# Side-chain replacements in a minibinder against tryptophan 2,3-dioxygenase

The starting design is a 79-residue helical minibinder directed at a gammaproteobacterial tryptophan 2,3-dioxygenase.

Target sequence: MDDFISDKKINEFRDLVNSNSGFVYQTYKNKDGKNLWNLICSCMDWLTVATRHLSKAEDLDSNIDIRVMQTFSLISSIDIIFESINQLHRVFVNHKTLPFEGESSCFDNRLFTEEDDNSYFKSIRACFGAHPVNLKHSNTKRFASWPFDSHFESSELTVHLYSNKIGETDLVMHLKYSELLSFLKCRYEYLDVISEKIELAYSEFKDALSKQPIEQKEDPLEQLNILKNESKFRLNDDYYNSIIDELIMIFEAPPLDHSIENLANNYRASLVPLITEIRENLQAMNISDLENNFLLEPSSELYKTLSYEIGKFYSWLLSNRYDPLANYYIERFNKSSNSKYKFSIEDSESSLLLKLKLMLIDQDI

Starting design: DDDDDFYYFYFFFYNYFYSPKNRRRSFRFILRFLAKHVDREKLRANRFFFDRFISLLRNFFAEFHGDDDFFRLYLILFD

Structure prediction before any mutation:
């Protein structure tokens, strides 16, 4: 029963959904005013739980009543997968259809022969439920018996459907576990179709934007402002945005004291390869890790010594929240650098960041 | 943005940072991302959401970065 069902496929699907620099998130967080991202995440979570449950399901018990309860659990787990796949199909493939519409290949001896597999599974769900239900078919209300062992066919469970109409004969529905599992397998494997649609949508998006030239400027700050805007339309990647914003602060900082301004200009010049890499990656729609990011994150013993203070400093700058201990962190930076960079609470945020970067790359302190 | 942004961010964080690309982002990036994007006053105003968010962060760090980094990040941003 559980040899072909595992959470491997849903885990691979989740990895795809979160790949491509967040393409699915950026596209579906607000699709025509609807938060489809929450729907996608809910479907993936329910698929994960249901597949893990099915992969660990115990063998069917010899006691019929225990086996009927096991069958209720099986049908409920299949229903979770079925409904989650249907919702994902409507999001990524076609909002007006269901997968496998009109197909009748999973259930051979169907009581309701005009129903497709999707509709027939819903009939199974209704008839093999834990409580008697009204099943309407051809204007007749029917009530399901408790399921019992089949003795007349190659089916495994049988239920009678008693009519509310006087003199009308009962209907008999037979269930095979192999047919339920065939239905389940088809629906779960449909994640591959959904995955192909996601990859196609990303490929088309990537191709379209890679053909739109990003304007080049010789002035680094002007180039960075262009890249900040282009990034919004090119997946709005938080890693790229964080780096672009930090570069903007470094390049917009007002002139520093004459004694260190040459160091600042040399540092800014050293960052041009990173700006170029960002532009080229955004142009190609190749939103990959930035090889030159180390230019913004120098490794030094001073960083290790001051890691807490530097963390608090970033928390202060990036949150725009007043920190009553800001003077303490600034005094620690001045003490550690022998006041070479003259950090002051009166400095602009851009100046403070630039001074911090210069201090961290300084080999003479 | 409204007070329901926490559920949005919870689903985003779980799916975004658990992806193969982002689970190994540097401590510096994670710190700066959270400092910029998390409204810590709104988060602290709802004890239920704060506890759930902190639990999510701790589990993420335990799996990919280590508990020492979680405690360091917690002290910087939330203490």

The binder's second helix lies across target D238–E246 and Y303–L318. Its first helix reaches target Y25 and W37, the intervening loop meets target I287 and D289, and its fifth helix rests against target Y308–K312. All structures and effects described here are computational predictions, untested by experiment.

## 1. F12S/P20Y/S26F

The first variant carries F12S/P20Y/S26F, and its predicted affinity is worsened. Serine cannot reproduce the aromatic packing of binder F12 on target Y25, while the other replacements add rings at loop positions that only graze the target. The variant has no reliable pose, so the cause is uncertain, and the starting sequence remains the working design.

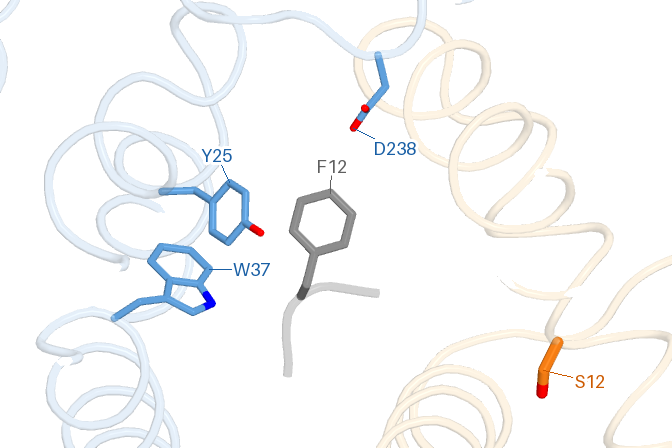
F12S near target Y25, W37 and D238, with the variant laid onto the earlier pose (old side chain gray, new orange, target residues blue). Dashes in these pictures mark polar contacts in a single prediction; the text counts only contacts that most of the models share.

## 2. Y14T/R28F/R32K/K36R

The Y14T/R28F/R32K/K36R variant is expected to bind more strongly than the working design. Binder F28 gives up arginine's hydrogen bonds and packs against target Y303 and I310, a plausible home for a nonpolar ring. Binder K32 keeps the salt bridges to target E246 and E297 without the close approach to positively charged target K357. Binder position 36 trades a salt bridge with target D245 for packing on L318, and T14 makes no lasting contact. All four are carried forward, their individual contributions unresolved.

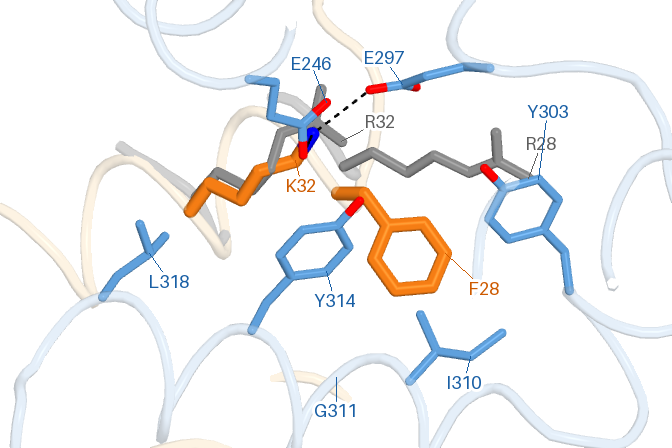
R32K and R28F among target E246, E297, Y303, I310 and Y314.

## 3. F28Y/E41D/F53M

Relative to the working design, F28Y/E41D/F53M weakens the predicted interaction. Binder Y28 adds hydrogen bonds to target S307 and packing on Y314, D41 forms a salt bridge with target R321, and position 53 stays off the interface. Binder K21 loses its packing on target S288, but the contacts offer no clear explanation. The variant is set aside.

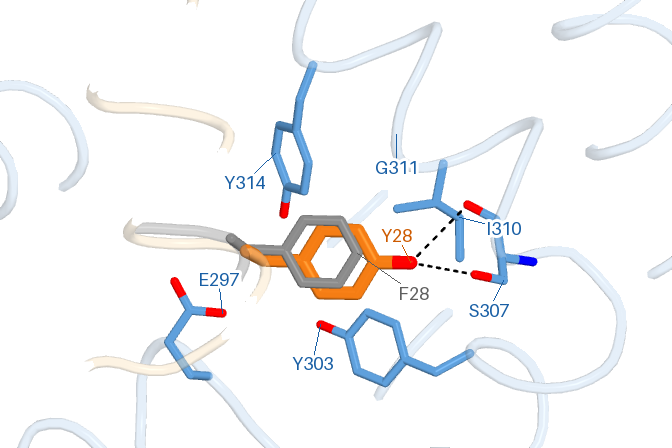
F28Y beside target Y303, S307, I310 and Y314.

## 4. F12Y/L75R

With F12Y/L75R, predicted affinity improves. Binder Y12 still packs on target Y25, and its hydroxyl allows a hydrogen bond to target D238. Binder R75 lies against target Y308, which leucine only brushed, and binder Y16 gains a hydrogen bond to the target Y239 backbone. Either replacement could be responsible, and both enter the working design.

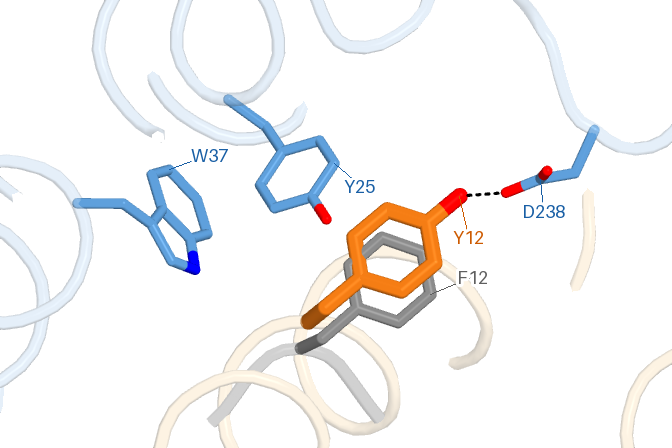
F12Y with target Y25, W37 and D238.

## 5. R25Y/R36W

The R25Y/R36W variant is predicted to bind far more weakly than the working design. At binder position 25, tyrosine still packs on target Y239 but forfeits the salt bridge to D289. Binder W36 makes broad contact with target D245, E246, Y314 and L318, yet the pose shifts and the binder's first helix loses contacts with target Y25 and N18. The lost charge or the added bulk may be the cause; neither replacement is kept.

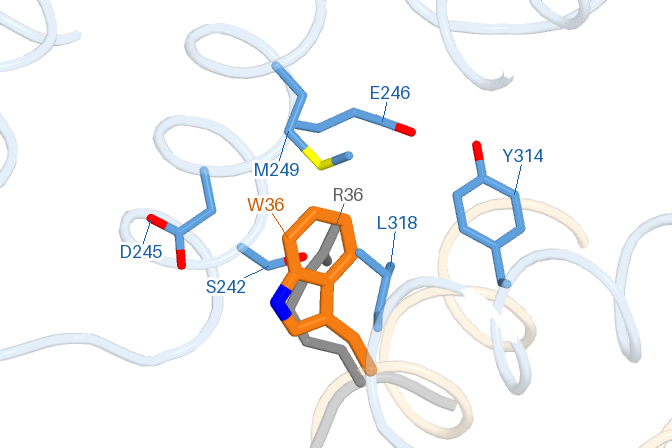
R36W near target D245, E246, Y314 and L318, with the old binder laid onto the new pose.

## 6. N15A

Compared with the working design, N15A strengthens the modelled interaction and is retained. Alanine loses the hydrogen bond to target N18 but still packs on N18 and W37. Elsewhere, binder Y16 gains packing on target D237, and binder S26 a hydrogen bond to target E297. The smaller, helix-favoring residue may let the binder settle more comfortably.

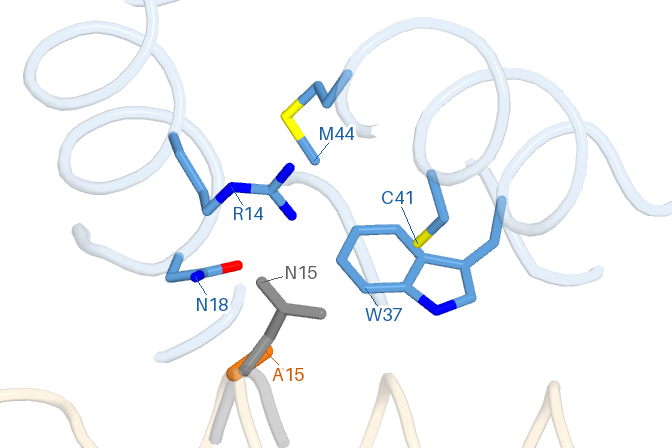
N15A beside target R14, N18 and W37.

## 7. E41D

With E41D alone, predicted affinity is maintained. Either acid on the binder forms a salt bridge with target R321, and the loss of a few contacts at binder K21 and H37 has little apparent cost. This suggests that the decline in variant 3 owes more to F28Y or F53M. The working design keeps E41.

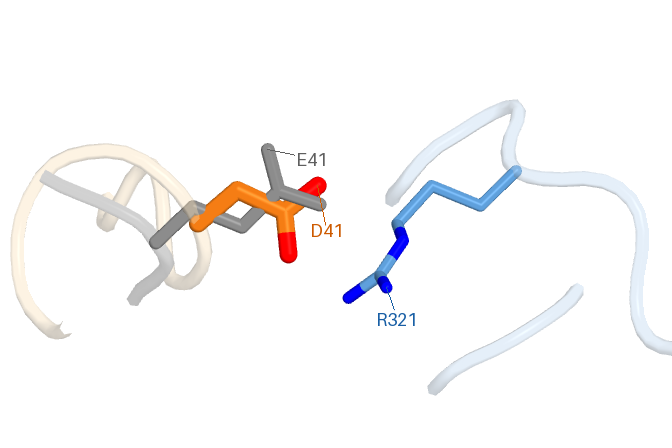
E41D opposite target R321.

## 8. L31M/R75K

The L31M/R75K variant is expected to bind more weakly than the working design. Binder M31 keeps the contact with target G311 and extends to Y314, while K75 packs on target Y308 as arginine does. Binder Y12, K21 and H37 each lose a contact, which may point to a subtle change in fit. Neither replacement is adopted.

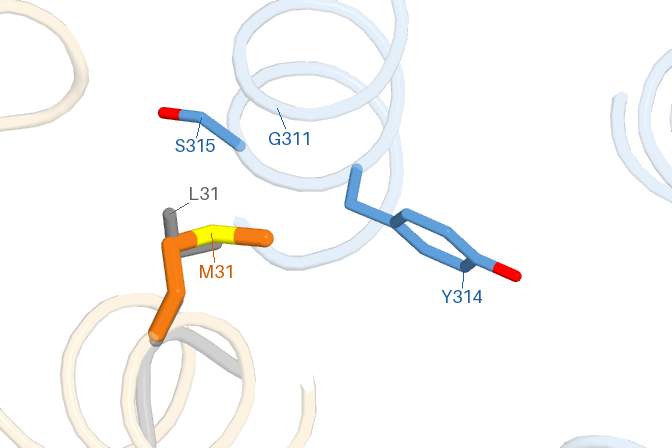
L31M facing target G311, Y314 and S315.

## 9. K21R/N59D/R72L

Relative to the working design, K21R/N59D/R72L makes the predicted interaction stronger. Binder L72 exchanges a hydrogen bond to target S307 for packing on Y308, whose ring plausibly suits a nonpolar neighbor. Binder R21 keeps the packing and backbone hydrogen bond at target I287 but lets go of S21 and S288. Binder D59 has no persistent target contact, and Y12 leaves target Y25. The three are carried forward together, with none tested alone.

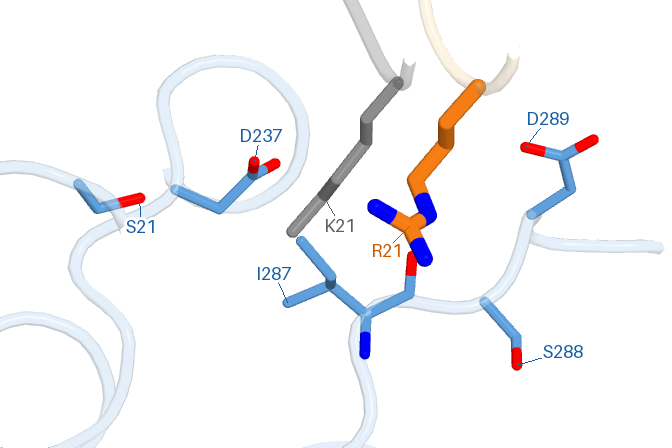
K21R near target S21, I287, S288 and D289.

## 10. Y12R/R25Y/A35Q/R75K

Under Y12R/R25Y/A35Q/R75K, predicted affinity worsens greatly. Binder R12 forms a salt bridge with target D238, Q35 hydrogen-bonds to target S315, and K75 stays on target Y308. However, binder position 25 again loses target D289, while binder K32 loses target E297 and binder R40 loses target S315. The broken charge pairs may outweigh the gains, and the working design stands.

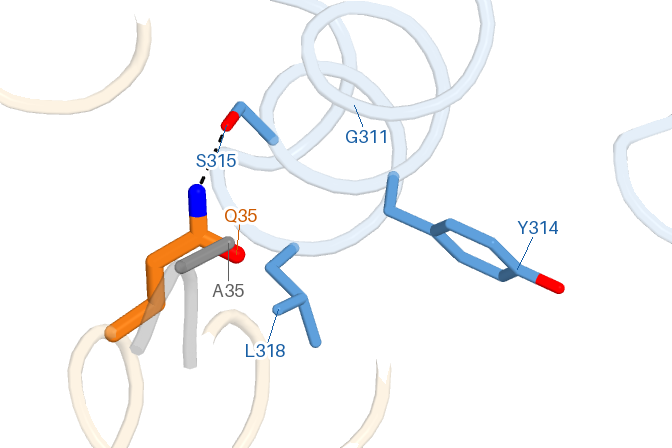
A35Q beside target Y314, S315 and L318.

## 11. F29Q/H37N

The F29Q/H37N variant is predicted to bind more weakly than the working design. Binder F29 packs across target D238, Y239 and S242, whereas glutamine only skims Y239 and N293. Binder N37 gains a hydrogen bond to target D238, but binder Y12 and Y16 lose theirs to target D238 and D237, respectively. Removing the ring probably loosens this patch, and the variant is dropped.

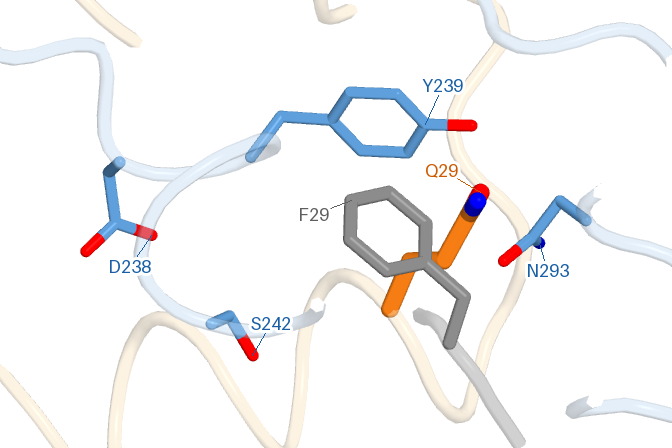
F29Q near target D238, Y239, S242 and N293.

## 12. R25Y/F29L

Against the working design, R25Y/F29L makes the modelled interaction much weaker and is not retained. Binder L29 reaches only target Y239, and the salt bridge from binder position 25 to target D289 is again absent. New salt bridges from binder R21 to target D237 and from binder R36 to target D245 do not appear to compensate.

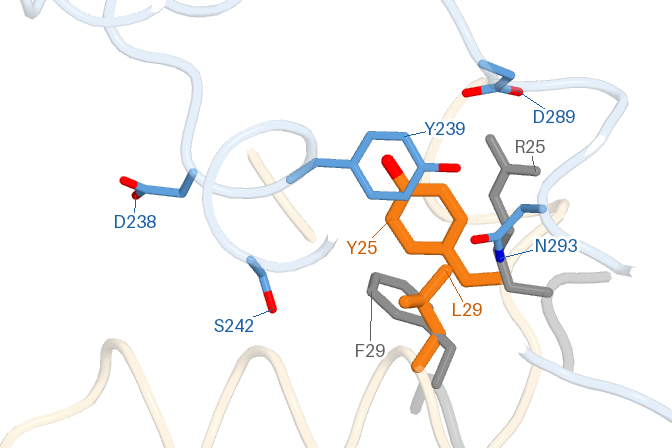
F29L and R25Y with target D238, Y239, S242 and D289.

## 13. F29W

With F29W, predicted affinity worsens. Although larger, tryptophan packs only on target Y239 and, like glutamine and leucine, misses D238 and S242. This single replacement suggests that the site selects for phenylalanine's shape, beyond aromaticity or bulk. Binder F29 stays.

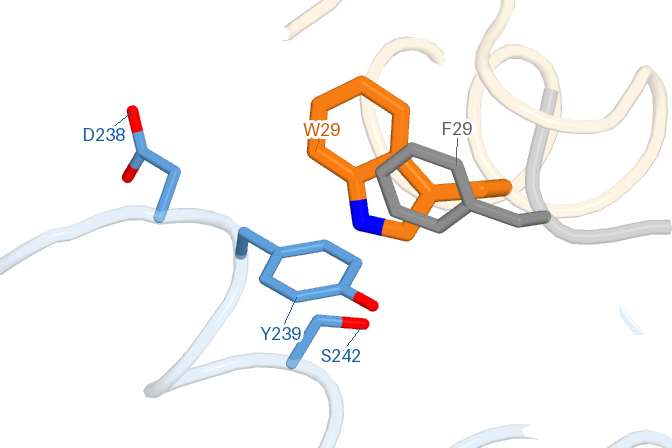
F29W beside target D238, Y239 and S242.

## The final design and the target's preferences

The best design is variant 9, which accumulates F12Y/Y14T/N15A/K21R/R28F/R32K/K36R/N59D/R72L/L75R. It is predicted to bind far better than the start, with a confidently modelled interface.

Final design: DDDDDFYYFYFYFTAYFYSPRNRRRSFFFILKFLARHVDREKLRANRFFFDRFISLLRDFFAEFHGDDDFFLLYRILFD

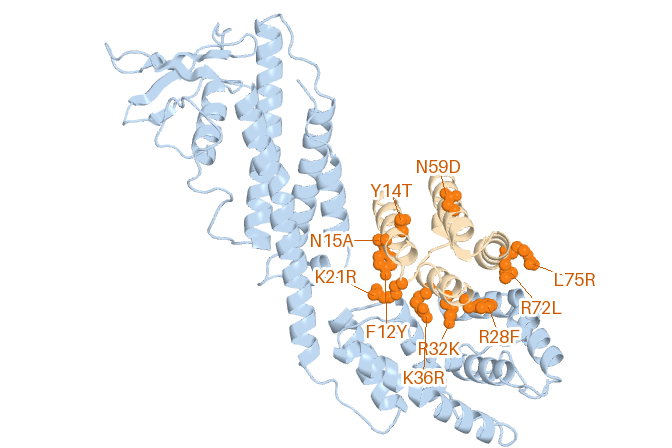
The final complex, with the target pale blue, the binder pale orange and side chains that differ from the start as orange spheres.

The predictions favor phenylalanine at binder position 29, across target D238, Y239 and S242, and a small alanine at binder position 15; single replacements support both. They also favor positive side chains facing acids, with binder R25 at target D289 and binder K32 between target E246 and E297. Either acid serves at binder position 41.

On evidence from combined replacements, the models prefer binder F28 against target Y303 and I310, and binder L72 and R75 alongside I76 on target Y308. Binder Y12 and Y16 supply hydrogen bonds to target D237–Y239, and binder R21 holds the target I287 backbone.

The predictions argue against replacing binder F29 and against R25Y, which is never tested alone but appears in every large decline. Added contacts at binder positions 28, 31, 35 and 36 also occur in variants predicted to bind more weakly, so preserving the existing packing and charge pairs appears more useful than simply enlarging side chains.